The binder covered a small stretch of its target, a DUF1493 family protein from Flavobacterium, where a short loop runs between helical segments. This surface offered methionine and phenylalanine side chains to pack against, along with a lysine and backbone groups available for hydrogen bonding.

Target sequence: MPLSLGLRDEENERINNQLKKLISLVFVPDGWSDTTADEDLSQIGLSLGKLKGITPDELNNHLKDTGLDWANIELFADFMAELSQKQEFENLKPKAVSLYSFIQMGSKMFSFDITSKIARLKQ

Starting minibinder, 63 residues: MKGLSKKERKRLRKLMKEDIREWVKINLKDSDGDESIKKYIKINLKEFDKWWDKLEKEIEEKQ

In silico complex, binder last:
């Protein structure tokens, strides 16, 4: 069942652009701000604090219920994977792994790219 | 795929398709029964073939 049934294509495109910006900022010294991240995350009902406390299953269900398409769910997992390299956010690592697996199972599509991302994250 | 001969790429393609079939059988077997497994394998291999053909074309264009 496609996860995009709850959102229009225009909304998913906007979220896609926001997630790409979030990912890019994780790498930039002095470009990252908890306030900026929380503003962007709030548009999908999340925050950095919620991400630290949410279980993998709760996160997966939240993103599904929000109506993100699979491309955006993968970008969100990419964001969490990059953020998890910061010591404060290390507990996001298993949540990102869970979300990558959720994509393959829910889409019924195997992905060598996603499998490689999981492998690199578990190193 | 860089650095692999045409023969090595043909073997790799076969192994990767076998991995896809196995993944579908193991992970999707409880979903909708045997006819759904055949459907998922077919769709997955079709998308893999598109992806593989694109990579082979890129290798040929760089030669």
């Amino acid at each position: 069942m496609p996860l995009s049934l709850g959102l229009r294509d225009e909304e998913n495109e906007r979220i896609n652009n926001q997630l790409k910006k979030l990912i890019s900022l994780v790498f930039v010294p002095d470009g990252w701000s908890d306030t900026t991240a929380d503003e962007d995350l709030s548009q999908i009902g999340l925050s950095l604090g919620k991400l630290k406390g949410i279980t993998p299953d709760e996160l997966n269900n939240h993103l599904k219920d929000t109506g993100l398409d699979w491309a955006n769910i993968e970008l969100f997992a990419d964001f969490m994977a990059e953020l998890s390299q910061k010591q404060e956010f290390e507990n996001l690592k298993p949540k990102a792994v869970s979300l990558y697996s959720f994509i393959q199972m829910g889409s019924k599509m195997f992905s060598f790219d996603i499998t490689s991302k999981i492998a690199r994250l578990k190193q | 795929m860089k650095g692999l001969s045409k023969k090595e790429r043909k073997r790799l393609r076969k192994l990767m398709k076998e991995d896809i079939r196995e993944w579908v059988k193991i992970n999707l077997k409880d979903s909708d029964g045997d006819e759904s497994i055949k459907k998922y394998i077919k769709i997955n291999l079709k998308e893999f073939d598109k992806w593989w053909d694109k990579l082979e074309k890129e290798i040929e264009e760089k030669q």

All structures and binding outcomes here were predicted by computation, and none was measured.

At the start, the binder's first helix laid Met16, Ile20, Trp23, Asn27 and Leu28 along the site. Ser31 reached it from the connecting loop, and the second helix contributed Tyr40, Asn44, Glu47 and Phe48. Each design was made from the running best, initially this sequence.

Design 1 changed tryptophan 23 to histidine and tyrosine 40 to glutamine. Against the running best, it lost heavily on predicted affinity. Trp23 had rested against the target's Gln104, Met109 and Phe110, and Tyr40 against its Lys108. The variant could not be placed reliably, so its contacts were unknown. Replacing large aromatic rings with smaller, more polar groups probably removed important packing, though neither mutation could be blamed alone.

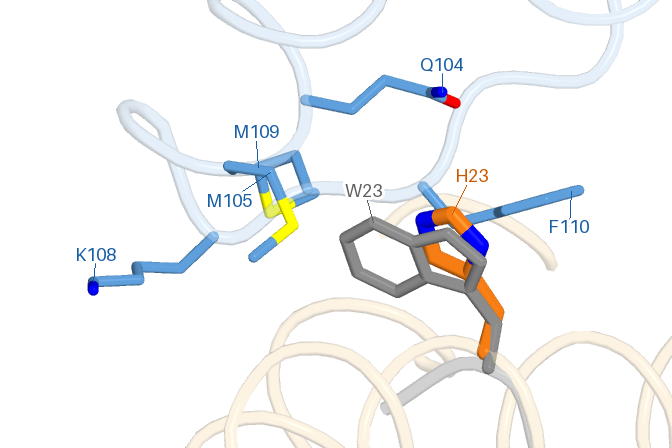
Tryptophan 23 to histidine, overlaid on the earlier pose, with the old side chain in gray, the new in orange, and target Gln104, Met105, Lys108, Met109 and Phe110 in blue. Dashes in these pictures mark polar contacts in a single prediction; the text follows the consensus of the predictions, so the two can differ.

In design 2, the effect of leucine 28 to glutamine and tyrosine 40 to glutamine on modelled binding was strongly negative. Leu28 had touched the target's Met105 and shared its Lys108 with Tyr40. No dependable bound arrangement emerged for the variant. Lysine has a long hydrocarbon stem beneath its charge, and glutamines may have covered that stem poorly. The tyrosine mutation was common to both designs so far, but was never tested separately.

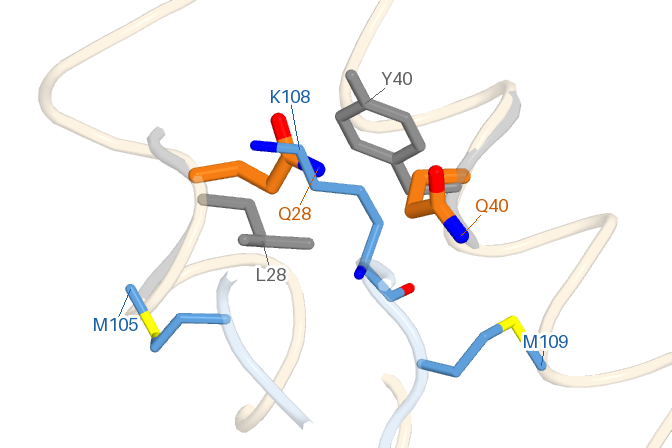
Leucine 28 to glutamine and tyrosine 40 to glutamine, overlaid on the earlier pose beside target Met105, Lys108 and Met109.

Design 3 made one change to the binder: isoleucine 26 to glutamate. The predicted outcome for binding was an improvement, and this became the running best. Neither residue at this first-helix position kept a steady hold on the target, so the contacts did not explain the gain. Glutamate may simply have suited a helix surface better than isoleucine.

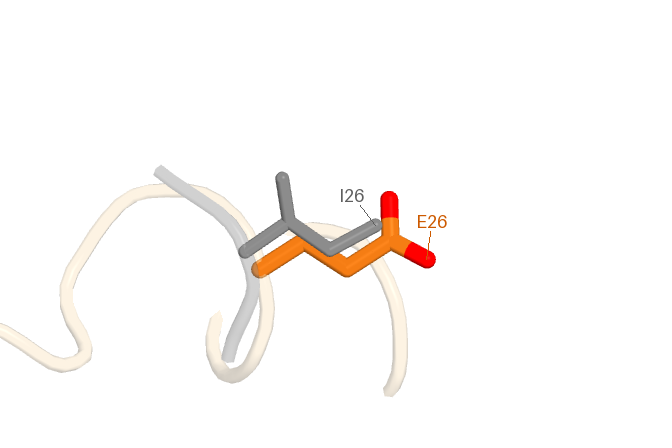
Isoleucine 26 to glutamate, with no target residue near enough to draw.

Design 4, the aspartate 19 to isoleucine variant, was predicted to bind more tightly than the running best. Asp19, on the first helix, had only grazed the target's Phe112, whereas Ile19 settled against both Phe110 and Phe112. A hydrocarbon side chain plausibly suited those rings better than a carboxylate, which is costly to pull out of water. The mutation was carried forward with Glu26.

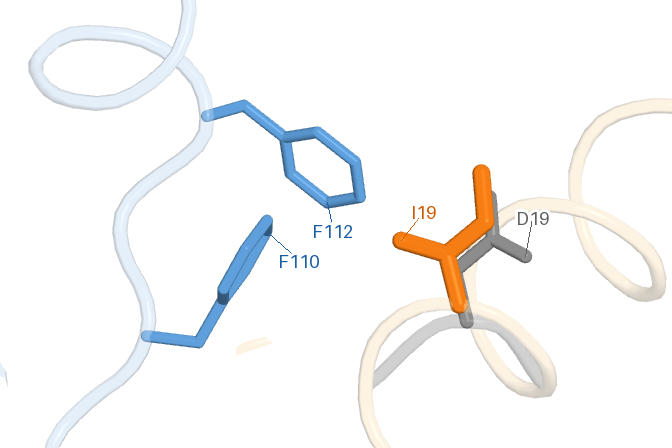
Aspartate 19 to isoleucine beside target Phe110 and Phe112.

Against the running best, design 5, methionine 16 to isoleucine, lost on computed affinity. Ile16 still met the target's Phe112, and the binder's Ser31 regained a hydrogen bond to target Lys108 seen at the start. However, Ile19 lost contact with target Phe110, and Ile20 with target Phe112. Isoleucine branches close to the backbone and may have fitted less easily than flexible methionine, disturbing its neighbours. Met16 stayed.

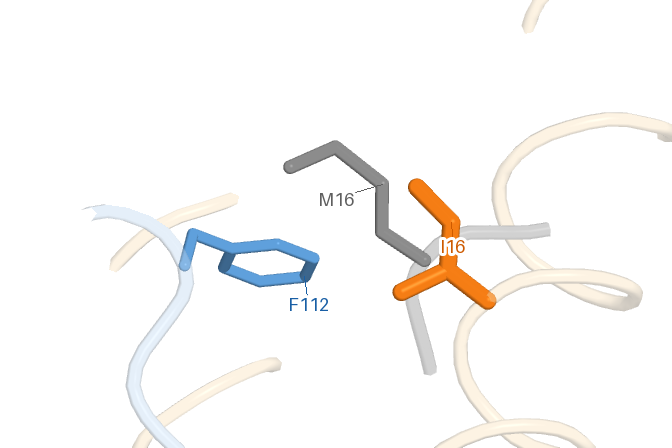
Methionine 16 to isoleucine beside target Phe112.

In design 6, the effect of isoleucine 37 to valine on predicted binding was neutral. This second-helix position made no lasting contact with the target before or after, consistent with the loss of a single carbon mattering little. The mutation was not kept.

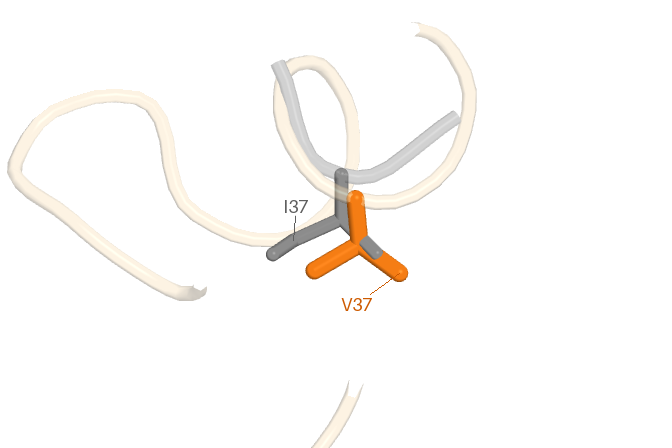
Isoleucine 37 to valine, with no target residue within drawing range.

Design 7 changed isoleucine 20 to histidine. The outcome for modelled binding was a steep decline. Ile20 had contacted both target phenylalanines, but His20 reached only Phe110, and the binder shifted. Met16 came away from target Phe112, and Ile19 from both rings. New contacts between the binder's Leu12 and the target's Ala119, Arg120 and Gln123 did not compensate. A flat, polar ring appeared to be a poor fit in the middle of this hydrophobic cluster.

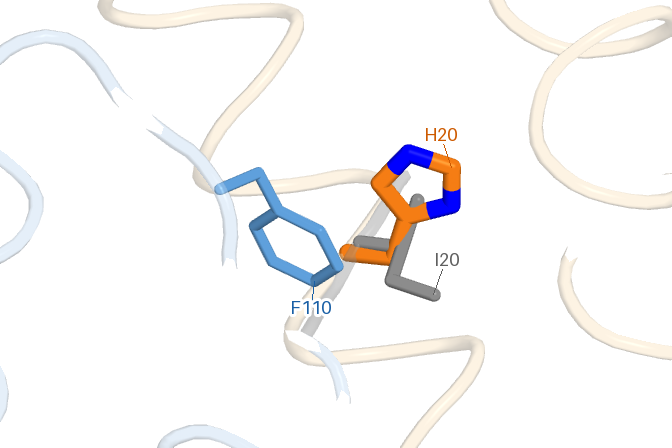
Isoleucine 20 to histidine beside target Phe110, with the old binder overlaid on the new pose.

Design 8, carrying methionine 16 to glutamine and phenylalanine 48 to valine, was expected to bind far less tightly than the running best. Met16 and Phe48 had approached the target's Phe112 from separate helices, and the variant had no trustworthy placement. Making one partner polar and shrinking the other probably left that ring poorly covered, although their shares of the loss could not be separated.

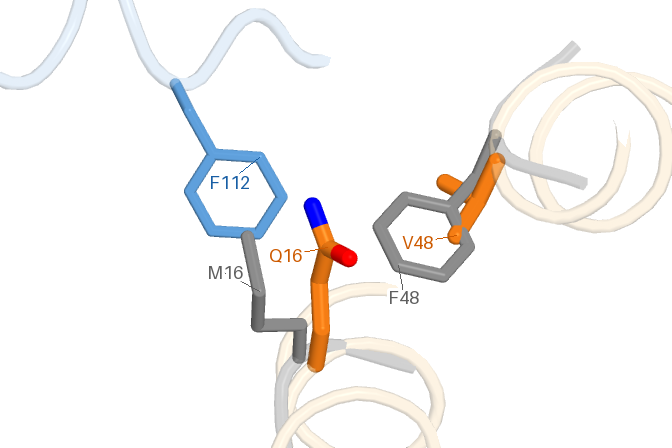
Methionine 16 to glutamine and phenylalanine 48 to valine, overlaid on the earlier pose near target Phe112.

Design 9, methionine 16 to glutamate, lost to the running best by a wide margin on predicted affinity. Where Met16 had lain against target Phe112, this single mutation left the whole complex uncertain. A charge beside the ring was the likely problem. Together with the milder loss for isoleucine, this suggested that position 16 needed both nonpolar character and a suitable shape.

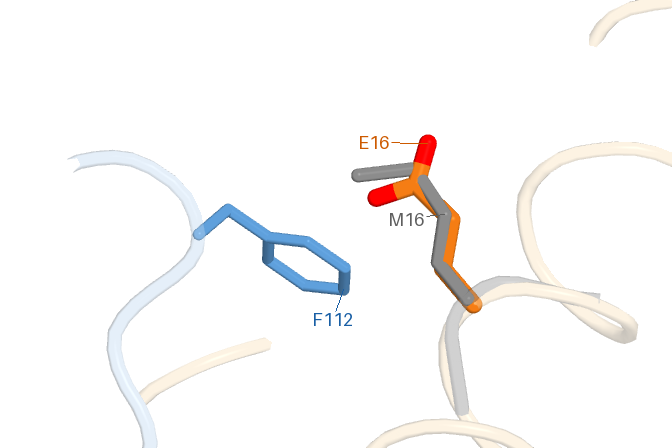
Methionine 16 to glutamate, overlaid on the earlier pose near target Phe112.

In design 10, the effect of glutamate 47 to tryptophan on computed binding was neutral. Both side chains leaned on the target's Met109 from the second helix. The large ring found no additional partner, so the carbon stem of glutamate may already have supplied the useful packing. Glu47 was retained.

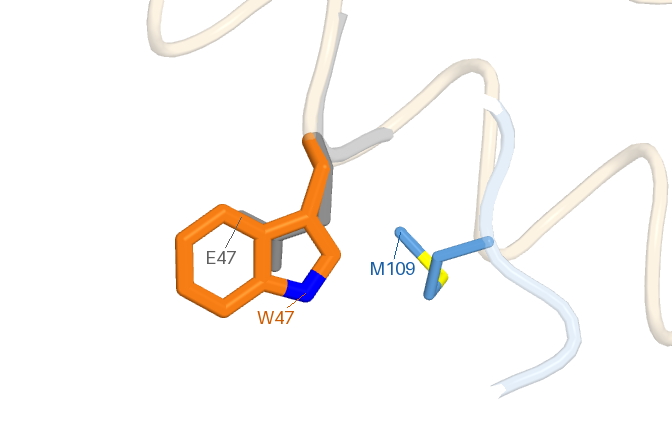
Glutamate 47 to tryptophan beside target Met109.

Design 11 made two changes: leucine 28 to phenylalanine and aspartate 32 to leucine. The predicted outcome for binding was an improvement, and both entered the running best. Phe28 kept the contacts with target Met105 and Lys108, while Leu32 in the loop reached Lys108, where aspartate had had no steady partner. Elsewhere, the binder's Trp23 also met that lysine, and its Trp51 gained packing against target Phe112 and a hydrogen bond to target Asp113. Fuller nonpolar cover of the lysine stem was a plausible cause, but neither mutation was isolated.

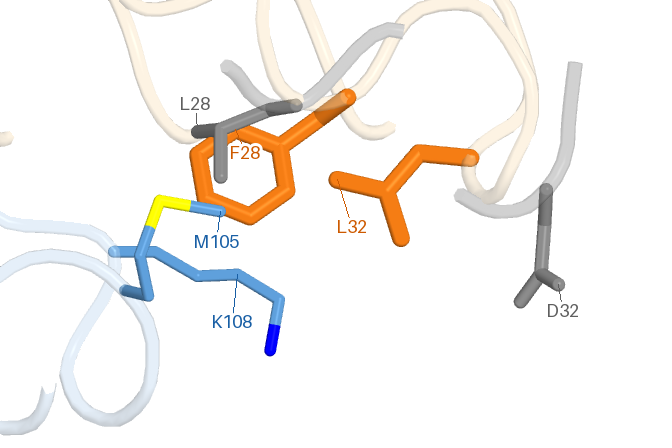
Leucine 28 to phenylalanine and aspartate 32 to leucine beside target Met105 and Lys108.

Design 12, with leucine 32 to lysine and glutamate 47 to asparagine, was modelled as binding less tightly than the running best. Lys32 gave up the contact with target Lys108, while Asn47 still touched target Met109. The binder's Trp51 also parted from target Asp113. Lost leucine packing and repulsion between lysines could have explained the decline, though a contribution from Asn47 was not excluded.

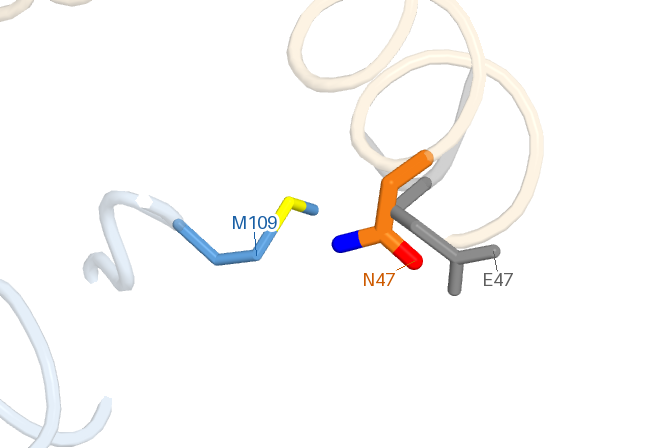
Glutamate 47 to asparagine beside target Met109.

Against the running best, design 13, tryptophan 51 to lysine, tied on predicted affinity and was not adopted. Trp51, on the second helix, had touched target Phe112 and Asp113 and hydrogen-bonded to the latter. Lys51 held none of these contacts. They therefore seemed dispensable, which also made the lost Asp113 contact a less likely explanation for design 12.

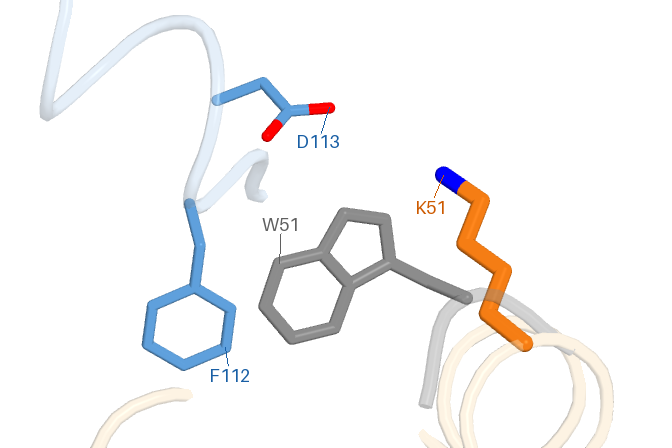
Tryptophan 51 to lysine beside target Phe112 and Asp113.

In design 14, the effect of serine 31 to glutamate on expected binding was neutral. Ser31 had no persistent target contact in the running best, and Glu31 formed a salt bridge with target Lys108. The attraction may have been offset by the cost of shedding water and immobilizing flexible side chains. Serine stayed in the loop.

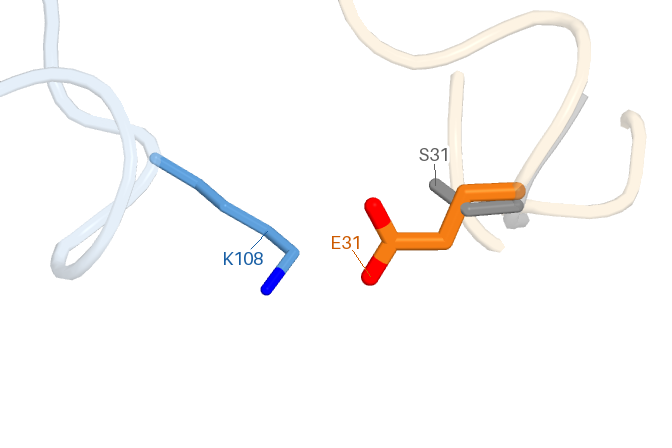
Serine 31 to glutamate beside target Lys108.

Design 15 changed isoleucine 19 to tyrosine. The computed outcome for binding was essentially no change, and Ile19 was kept. Isoleucine had touched target Phe110 and Phe112, while tyrosine touched only Phe110. Its broad ring perhaps made up for the missing partner, suggesting that this position accepted more than one shape of largely nonpolar side chain.

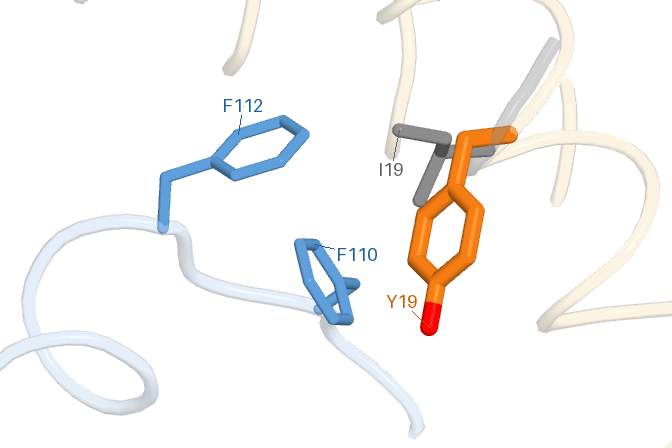
Isoleucine 19 to tyrosine beside target Phe110 and Phe112.

Design 16, combining tryptophan 23 to valine and leucine 32 to glutamine, was predicted to bind much less tightly than the running best. Trp23 had spanned the target's Gln104, Lys108, Met109 and Phe110, with Leu32 also against the lysine. The variant yielded no credible complex. Valine is nonpolar but was probably too small to cover that span. This agreed with design 1, although a second mutation accompanied the loss of tryptophan both times.

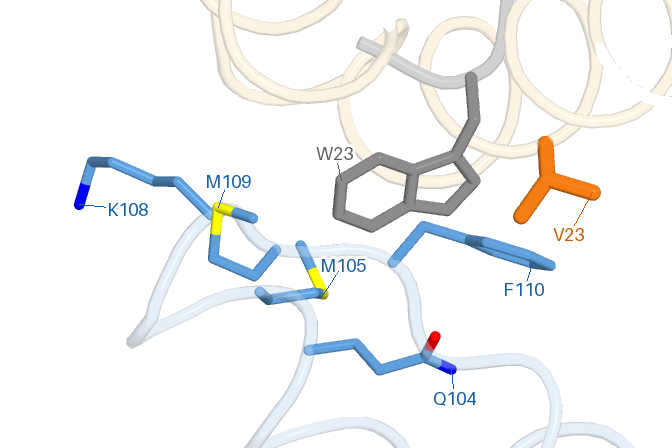
Tryptophan 23 to valine, overlaid on the earlier pose among target Gln104, Met105, Lys108, Met109 and Phe110.

The best overall was design 11, carrying aspartate 19 to isoleucine, isoleucine 26 to glutamate, leucine 28 to phenylalanine and aspartate 32 to leucine. Its predicted binding was far better than that of the start, and its interface was modelled with confidence.

Final sequence: MKGLSKKERKRLRKLMKEIIREWVKENFKDSLGDESIKKYIKINLKEFDKWWDKLEKEIEEKQ

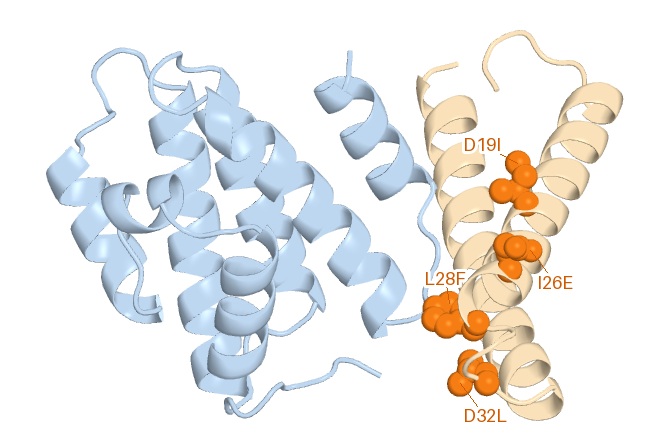
The whole final complex, with the target in pale blue, the binder in pale orange, and side chains that differ from the start as orange spheres.

The predictions favored a binder that enclosed the target's Phe110 and Phe112 in nonpolar side chains: methionine at 16, isoleucine or tyrosine at 19, and isoleucine at 20. On the less direct evidence of paired mutations, they also favored the binder's Phe48 in that cluster, its broad Trp23 across the target loop, and its Phe28, Leu32 and Tyr40 around target Lys108. The binder's Asn44 hydrogen-bonded to the target backbone at Lys108 and Phe110 in both the starting and final designs, but was never varied. Away from the contacts, glutamate was preferred to isoleucine at 26.

The changes to avoid were charged or polar residues at binder positions 16 and 20, isoleucine at 16, and combinations that shrank the central aromatics or put polar groups in place of the packing around the target lysine. Extra bulk at binder position 47, a salt bridge from 31 and a hydrogen bond from 51 brought no clear predicted advantage.